Side-chain swaps in a nanobody against UPF0102 protein EHLA_0847

An arginine stood out at this site on UPF0102 protein EHLA_0847 from Eubacteriales, a long, charged side chain beside a patch of strand leucines. The structures below were models, and every gain, loss or lack of change was estimated by computation, not measured.

Target sequence: MRRNYGMAAEEAAALFLEEKGIRILERNFRSYHGEIDIIALEKETILIVEVKMRRSKECGTPAEAVNLKKQKRICYTLNYYRMKKQLMDTTAVRFDVIEVDKDLQCHWIKNAFEFQE

Starting nanobody: QVQLQESGGGLVQAGGSLRLSCTTSGFSSNILILSWFRQAPGEEREFVGAIDVLADSTDYADSVKGRFTISRDNAKNTFYLQMNSLKTEDTAVYYCAKPKGSSWSPKADEYEYWGQGTQVTVSS

Predicted starting complex, target first:
């Protein structure tokens, strides 16, 4: 049940963000070239969140980088979201990672990567 | 400096129309959620309506539903309140406001930035 395990991690991440007052805008938002796990709003900043299952038990270690290919797919999908919502290019966006361990505990890594062309 | 500025108020006959503008400036990012309130003399500020750009939705108080429309100019940081079929009870100072959080609320104390207001007077 790999899909159900990943769904539990994404649900945990969404709840974690909501508990912190972050508004969830989309889950599993897709474009032709990729997918964004969670799109959320913190004040005026749109959060583009990648949810990763953490196999290691150590909390607080540096997050494994979202590889460049995945970053580009996320950014492509963000541009599709911007077009669909008619958002201006000056709307603030940040790329975050939430690591979820097998106990569904979340570790939030803000500014995990920058926009990729 | 963060600023909201209303304009477009004035005197209008009952049954007439008026369009208010709310110009936003000084914010670090575009405003995506904005509400209109109004206040008649001796009364508390009353929710009129809100626009949520991300939800692609507008919501209105029952007293103005069907008569008032909120919109935004995507090329500019300006929001509008179109008021049609105006009634004398619509006479008030109208305010635009930005909420503290990431969602609008009908409660005025959930708002952190306010314009100075623009007077709308509807004569019979």
């Amino acid at each position: 049940m790999r899909r159900n395990y990943g769904m539990a991690a994404e649900e945990a991440a969404a709840l974690f963000l909501e508990e912190k007052g972050i508004r969830i805008l989309e889950r599993n938002f897709r474009s032709y070239h990729g997918e964004i796990d969670i799109i959320a709003l913190e004040k005026e900043t749109i959060l583009i969140v990648e949810v990763k299952m953490r196999r290691s038990k150590e909390c607080g270690t540096p997050a494994e980088a979202v590889n460049l290919k995945k970053q580009k797919r996320i950014c492509y999908t963000l541009n599709y979201y911007r077009m669909k919502k008619q958002l201006m290019d000056t709307t603030a966006v940040r790329f975050d990672v939430i690591e979820v361990d097998k106990d569904l505990q979340c570790h939030w890594i803000k500014n995990a990567f920058e926009f990729q062309e | 400096q963060v600023q909201l500025q209303e304009s477009g108020g004035g005197l209008v006959q009952a049954g007439g129309s008026l369009r208010l503008s709310c110009t936003t400036s000084g914010f670090s990012s575009n405003i995506l959620i904005l509400s209109w309130f109004r206040q008649a003399p001796g009364e508390e500020r009353e929710f009129v309506g809100a626009i949520d750009v991300l939800a692609d939705s507008t919501d209105y108080a029952d007293s103005v539903k069907g008569r008032f429309t909120i919109s935004r100019d995507n090329a500019k940081n300006t929001f509008y309140l179109q008021m049609n079929s105006l009634k004398t009870e619509d006479t008030a100072v109208y305010y635009c406001a930005k909420p503290k959080g990431s969602s609008w609320s009908p409660k005025a104390d959930e708002y952190e930035y306010w314009g100075q207001g623009t007077q709308v007077t509807v004569s019979s």

The first candidate, with arginine in place of Asp52 and glycine in place of Ala55 in the binder's CDR2, was predicted to be severely damaging. Asp52 had formed a salt bridge with target Arg23, which Ala55 only grazed. The variant could not be placed reliably. Repulsion between the arginines was a plausible cause, though glycine may also have loosened the loop.

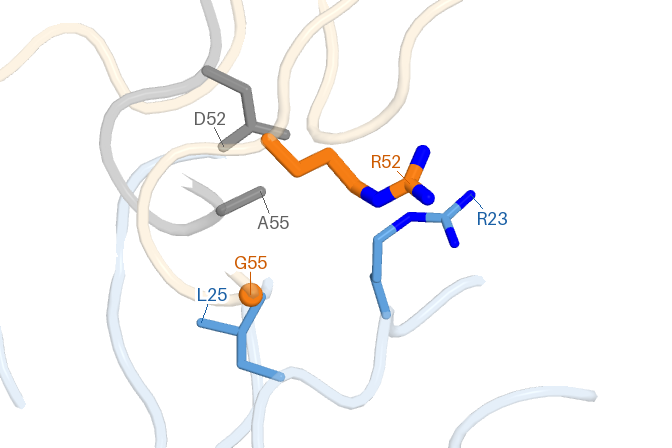
Arginine for Asp52 and glycine for Ala55 near target Arg23 and Leu25, with old side chains gray, new ones orange and target residues blue. These views use one predicted model apiece and draw its polar contacts as dashes; the text counts only contacts that most of the models share.

Valine in place of Leu32 in CDR1 was predicted to diminish binding. Leucine had brushed target Leu41, Leu87 and Thr91, and valine gave no dependable model to explain the loss. The starting nanobody remained the current lead.

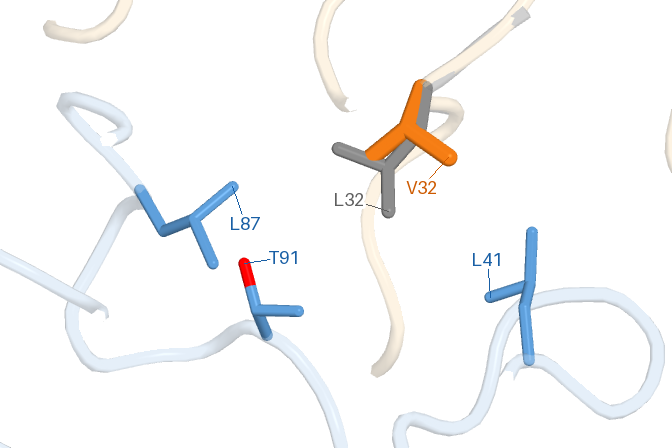
Valine for Leu32, with target Leu41, Leu87 and Thr91.

In CDR3, threonine in place of Ser102 was predicted to be beneficial, and this candidate became the current lead. Both residues lay against target Arg23 and Leu41 and hydrogen-bonded to Arg23 through their backbone. Threonine gave up serine's bonds to the backbone of Leu41 and Lys43 but rested against Lys43, suggesting that the extra methyl group's packing outweighed them.

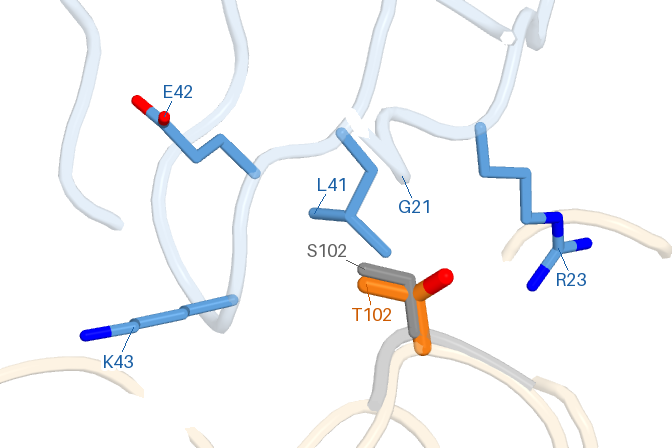
Threonine for Ser102, with target Arg23, Leu41, Glu42 and Lys43.

Glycine in place of Asn30 in CDR1 was predicted to be neutral and was not kept. Asparagine had leaned on target Met88 and hydrogen-bonded to Thr90 and Thr91, whereas glycine only skimmed Glu44 and Met88. Binder Ser29 also lost its bond to the Glu44 backbone. The contacts did not explain why this cost so little.

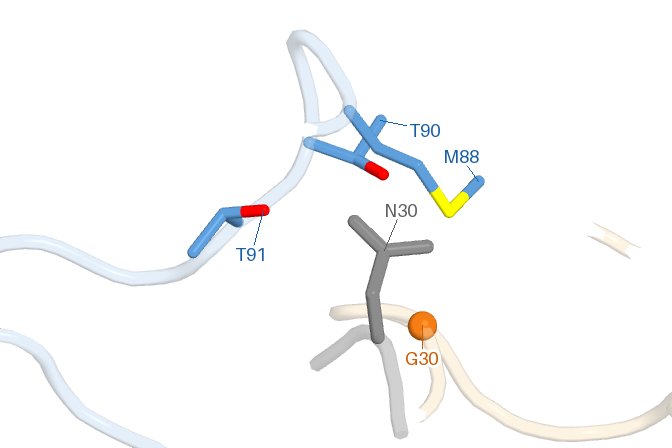
Glycine for Asn30, with target Met88, Thr90 and Thr91.

A candidate with phenylalanine in place of Val53 in CDR2 was predicted to be deleterious. Valine had lightly touched target Lys85 and Leu87, and the ring grazed only Lys85. Binder Asp56 gained a salt bridge to Lys85, but Ser29 and Asn30 lost their bonds to the target backbone, so the added bulk may have shifted the nanobody.

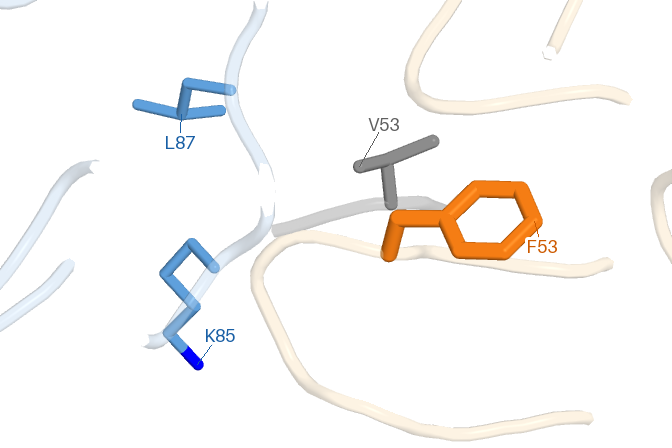
Phenylalanine for Val53, with target Lys85 and Leu87.

Tyrosine in place of Leu32 was predicted to be tolerated, without displacing the current lead. Where leucine had made glancing contacts, tyrosine settled against target Leu41, Glu44, Ile46 and Leu87 and hydrogen-bonded to the Glu44 backbone. Binder Ser29 and Asn30 lost their bonds to the target backbone, which probably cancelled the gain.

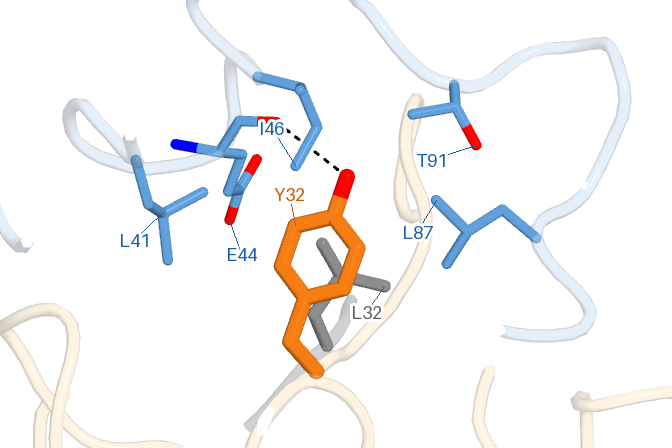
Tyrosine for Leu32, with target Leu41, Glu44, Ile46 and Leu87.

Two CDR1 swaps, threonine in place of Ser29 and phenylalanine in place of Ile33, were together predicted to diminish binding sharply. Ser29 had bonded to the backbone of target Glu44 and Ala92, while Ile33 just reached Arg23 and Leu41. No reliable complex emerged. Both swaps added bulk, so crowding was possible, but neither could be blamed alone.

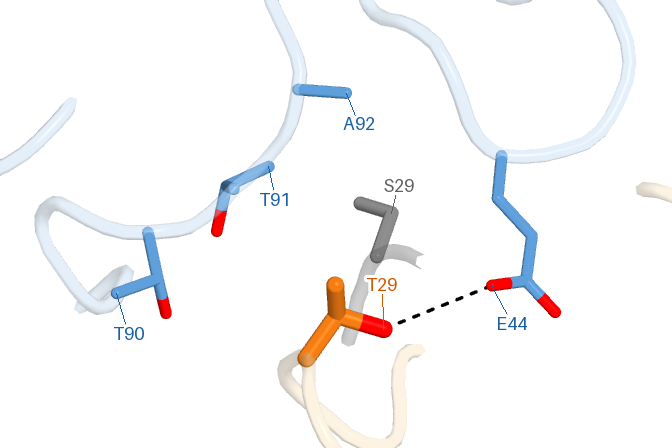
Threonine for Ser29, with target Glu44, Thr90, Thr91 and Ala92.

Isoleucine in place of Asn30 was predicted to be damaging. It kept contact with target Met88 but lost the hydrogen bonds to Thr90 and Thr91, and binder Ser29 lost its bond to Glu44. Binder Lys76 and Thr102 gained packing against target Met88 and Glu42, respectively. Since glycine had been tolerated without those bonds, the likelier problem was a bulky, nonpolar group beside a polar loop.

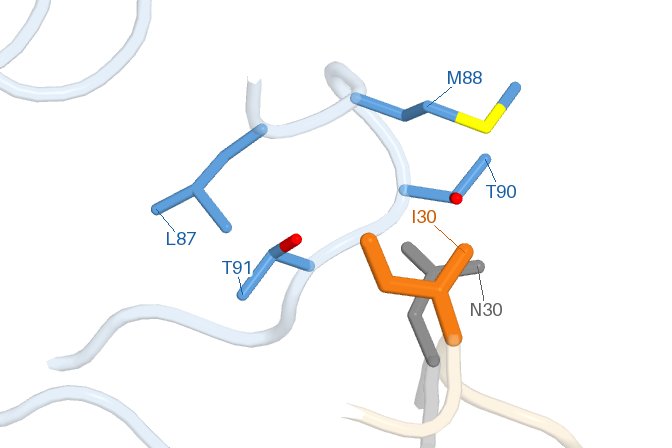
Isoleucine for Asn30, with target Leu87, Met88, Thr90 and Thr91.

Histidine in place of Ser28 in CDR1, paired with arginine in place of Ser103 in CDR3, was predicted to boost binding. Both joined Thr102 in the current lead. Position 28 stayed marginally in touch with target Thr90, while position 103 went from grazing target Arg23 to lying against it. Arginines can stack despite their like charges, which may have helped, though neither swap was tested alone.

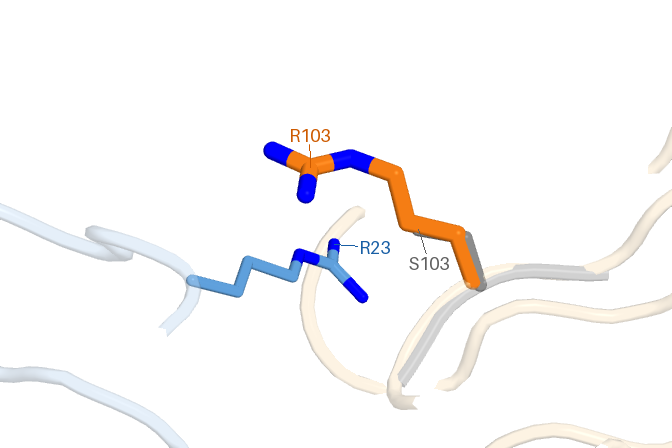
Arginine for Ser103, with target Arg23.

Putting proline in place of Leu32 was predicted to be deleterious. Faint contacts with target Leu87 and Thr91 gave way to packing against Leu41 and Glu44, and binder Leu54 reached target Ile46. However, binder Asn30 lost its bond to the Thr91 backbone, and Thr102 its packing against target Lys43. Proline's rigid ring may have reshaped CDR1.

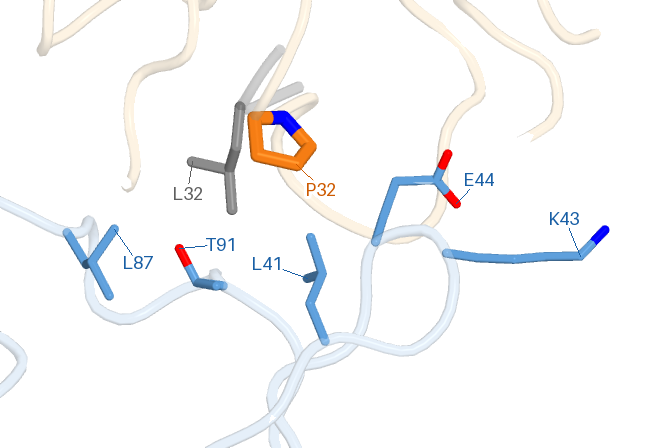
Proline for Leu32, with target Leu41, Glu44, Leu87 and Thr91.

Glutamate in place of Leu54 in CDR2 was predicted to be highly damaging. Leucine had nestled among target Leu25, Leu41 and Leu87, with its backbone bonded to Lys85. The variant had no trustworthy placement, probably because burying a charge among leucines is costly.

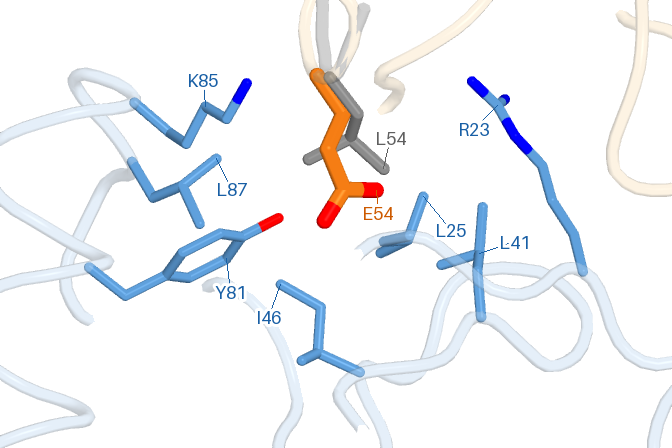
Glutamate for Leu54, laid onto the earlier design's pose, with target Leu25, Leu41, Lys85 and Leu87.

With alanine in place of Ser29 and serine in place of Asn30, the effect was predicted to be neutral, and the current lead stood. Alanine lost the bonds to the backbone of target Glu44 and Ala92. Serine gave up Met88 and the Thr91 backbone but still hydrogen-bonded to Thr90 and Thr91. The Ser29 hydroxyl therefore seemed dispensable, at least in this pairing.

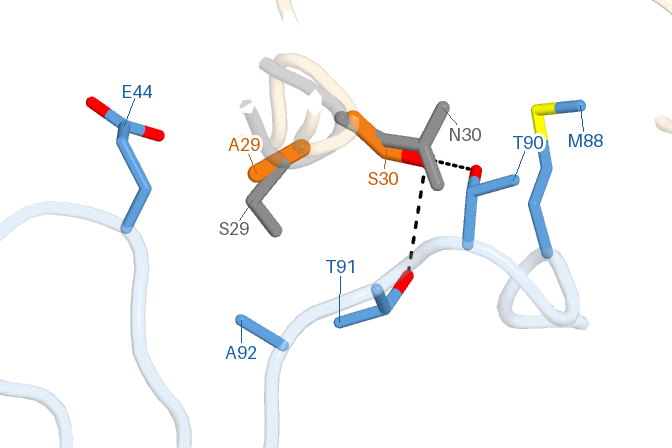
Alanine for Ser29 and serine for Asn30, with target Glu44, Thr90, Thr91 and Ala92.

Aspartate in place of Thr102 was predicted to diminish binding greatly. It retained the contacts with target Arg23 and Leu41 but no longer packed against Lys43. Binder Ser29 lost its hold on target Glu44 and Ala92, while binder His28, Asn30 and Leu32 gained contacts with Thr90, Gln86 and Leu87, respectively. The carboxylate formed no salt bridge, so it may have shed water beside Leu41 without compensation.

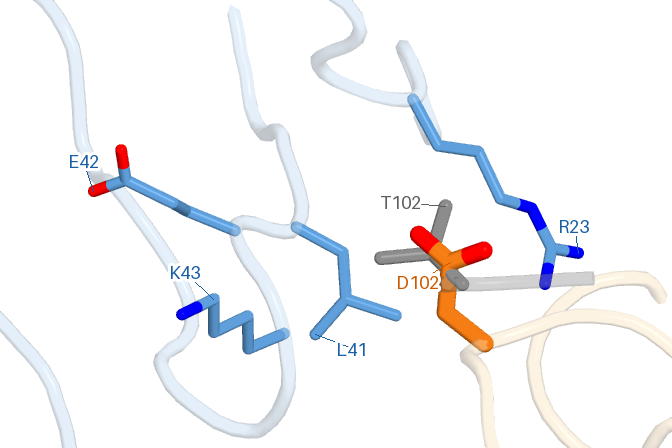
Aspartate for Thr102, with target Arg23, Leu41, Glu42 and Lys43.

The combination of isoleucine in place of Leu32 and leucine in place of Asp52 was predicted to be strongly deleterious. No dependable complex was obtained. Leu32 had only brushed target Leu87 and Thr91, so losing the salt bridge to Arg23 was the obvious suspect. Still, isoleucine branches near the backbone as valine does, and valine alone had hurt at position 32.

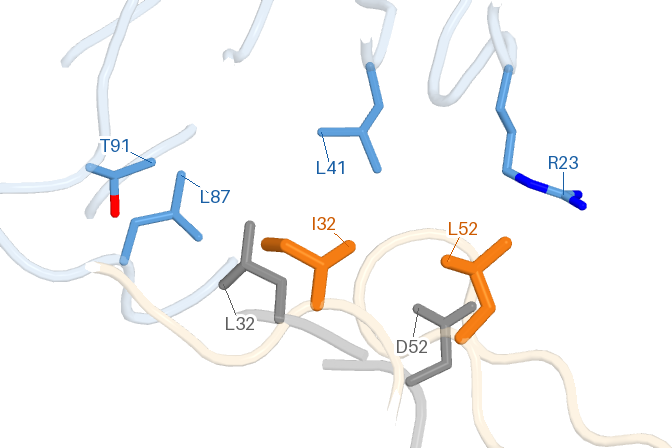
Isoleucine for Leu32 and leucine for Asp52, with target Arg23, Leu41, Leu87 and Thr91.

Methionine in place of Ile33 was predicted to be damaging. Both side chains scarcely reached target Arg23 and Leu41, so the local contacts explained little. Farther away, binder Ser29 stopped packing against target Glu44, and framework Asn74 lost its hydrogen bond to target Gln86.

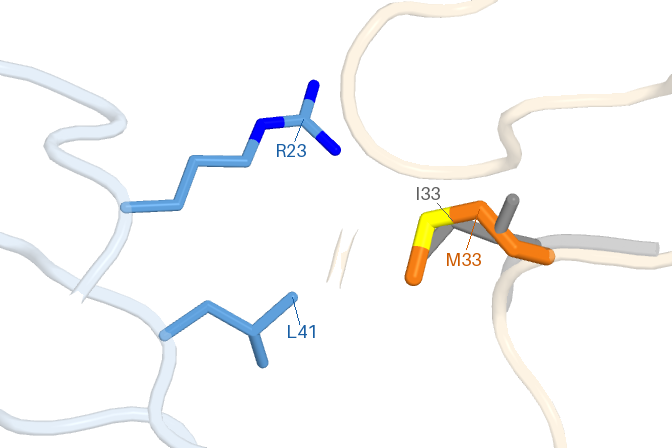
Methionine for Ile33, with target Arg23 and Leu41.

Valine in place of Leu54 was predicted to be highly advantageous and was kept. It preserved the packing against target Leu25 and the backbone bond to Lys85, but no longer pressed on Leu41 or Leu87. Framework Arg72 gained a bond to the Lys85 backbone, and binder Asn30 settled against target Thr90. A shorter side chain that was still nonpolar may have let the surrounding surfaces fit more closely.

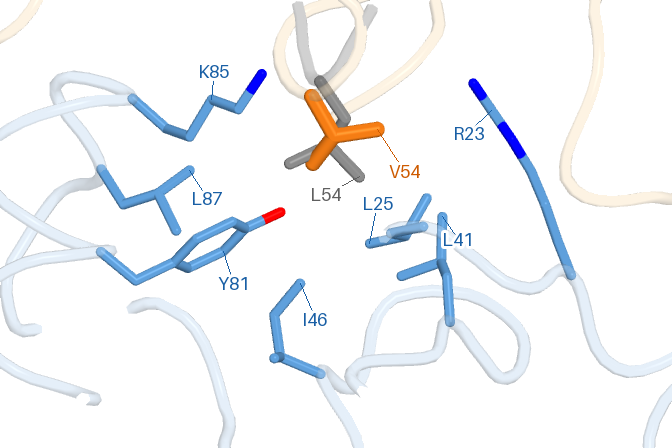
Valine for Leu54, with target Leu25, Leu41, Lys85 and Leu87.

That candidate was the best overall. It carried His28, Val54, Thr102 and Arg103, had a confidently modelled interface, and was predicted to bind far better than the start.

Final nanobody: QVQLQESGGGLVQAGGSLRLSCTTSGFHSNILILSWFRQAPGEEREFVGAIDVVADSTDYADSVKGRFTISRDNAKNTFYLQMNSLKTEDTAVYYCAKPKGTRWSPKADEYEYWGQGTQVTVSS

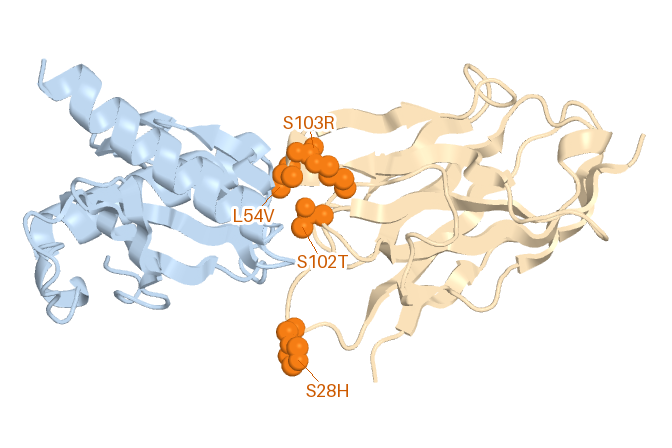
The whole final complex, with the target pale blue, the binder pale orange and side chains that differ from the start as orange spheres.

The predictions favored a compact, nonpolar side chain at binder position 54 against target Leu25, and threonine at 102 against target Arg23, Leu41 and Lys43. They also favored keeping Asp52 opposite Arg23 and adding Arg103 with His28, although that evidence came from paired swaps. Binder Lys98 formed a salt bridge with target Glu44, and framework Arg72 and Asn74 bonded around target Lys85 and Gln86, but none was varied.

In CDR1, small or polar residues suited position 30 beside target Thr90 and Thr91, serine or alanine served at 29, and leucine or tyrosine at 32. The models argued against acids at 54 or 102, phenylalanine at 53, isoleucine at 30, valine or proline at 32, and methionine at 33. Extra contact at one position was no guarantee of better predicted binding, which seemed to depend on how well the rest of the interface stayed seated.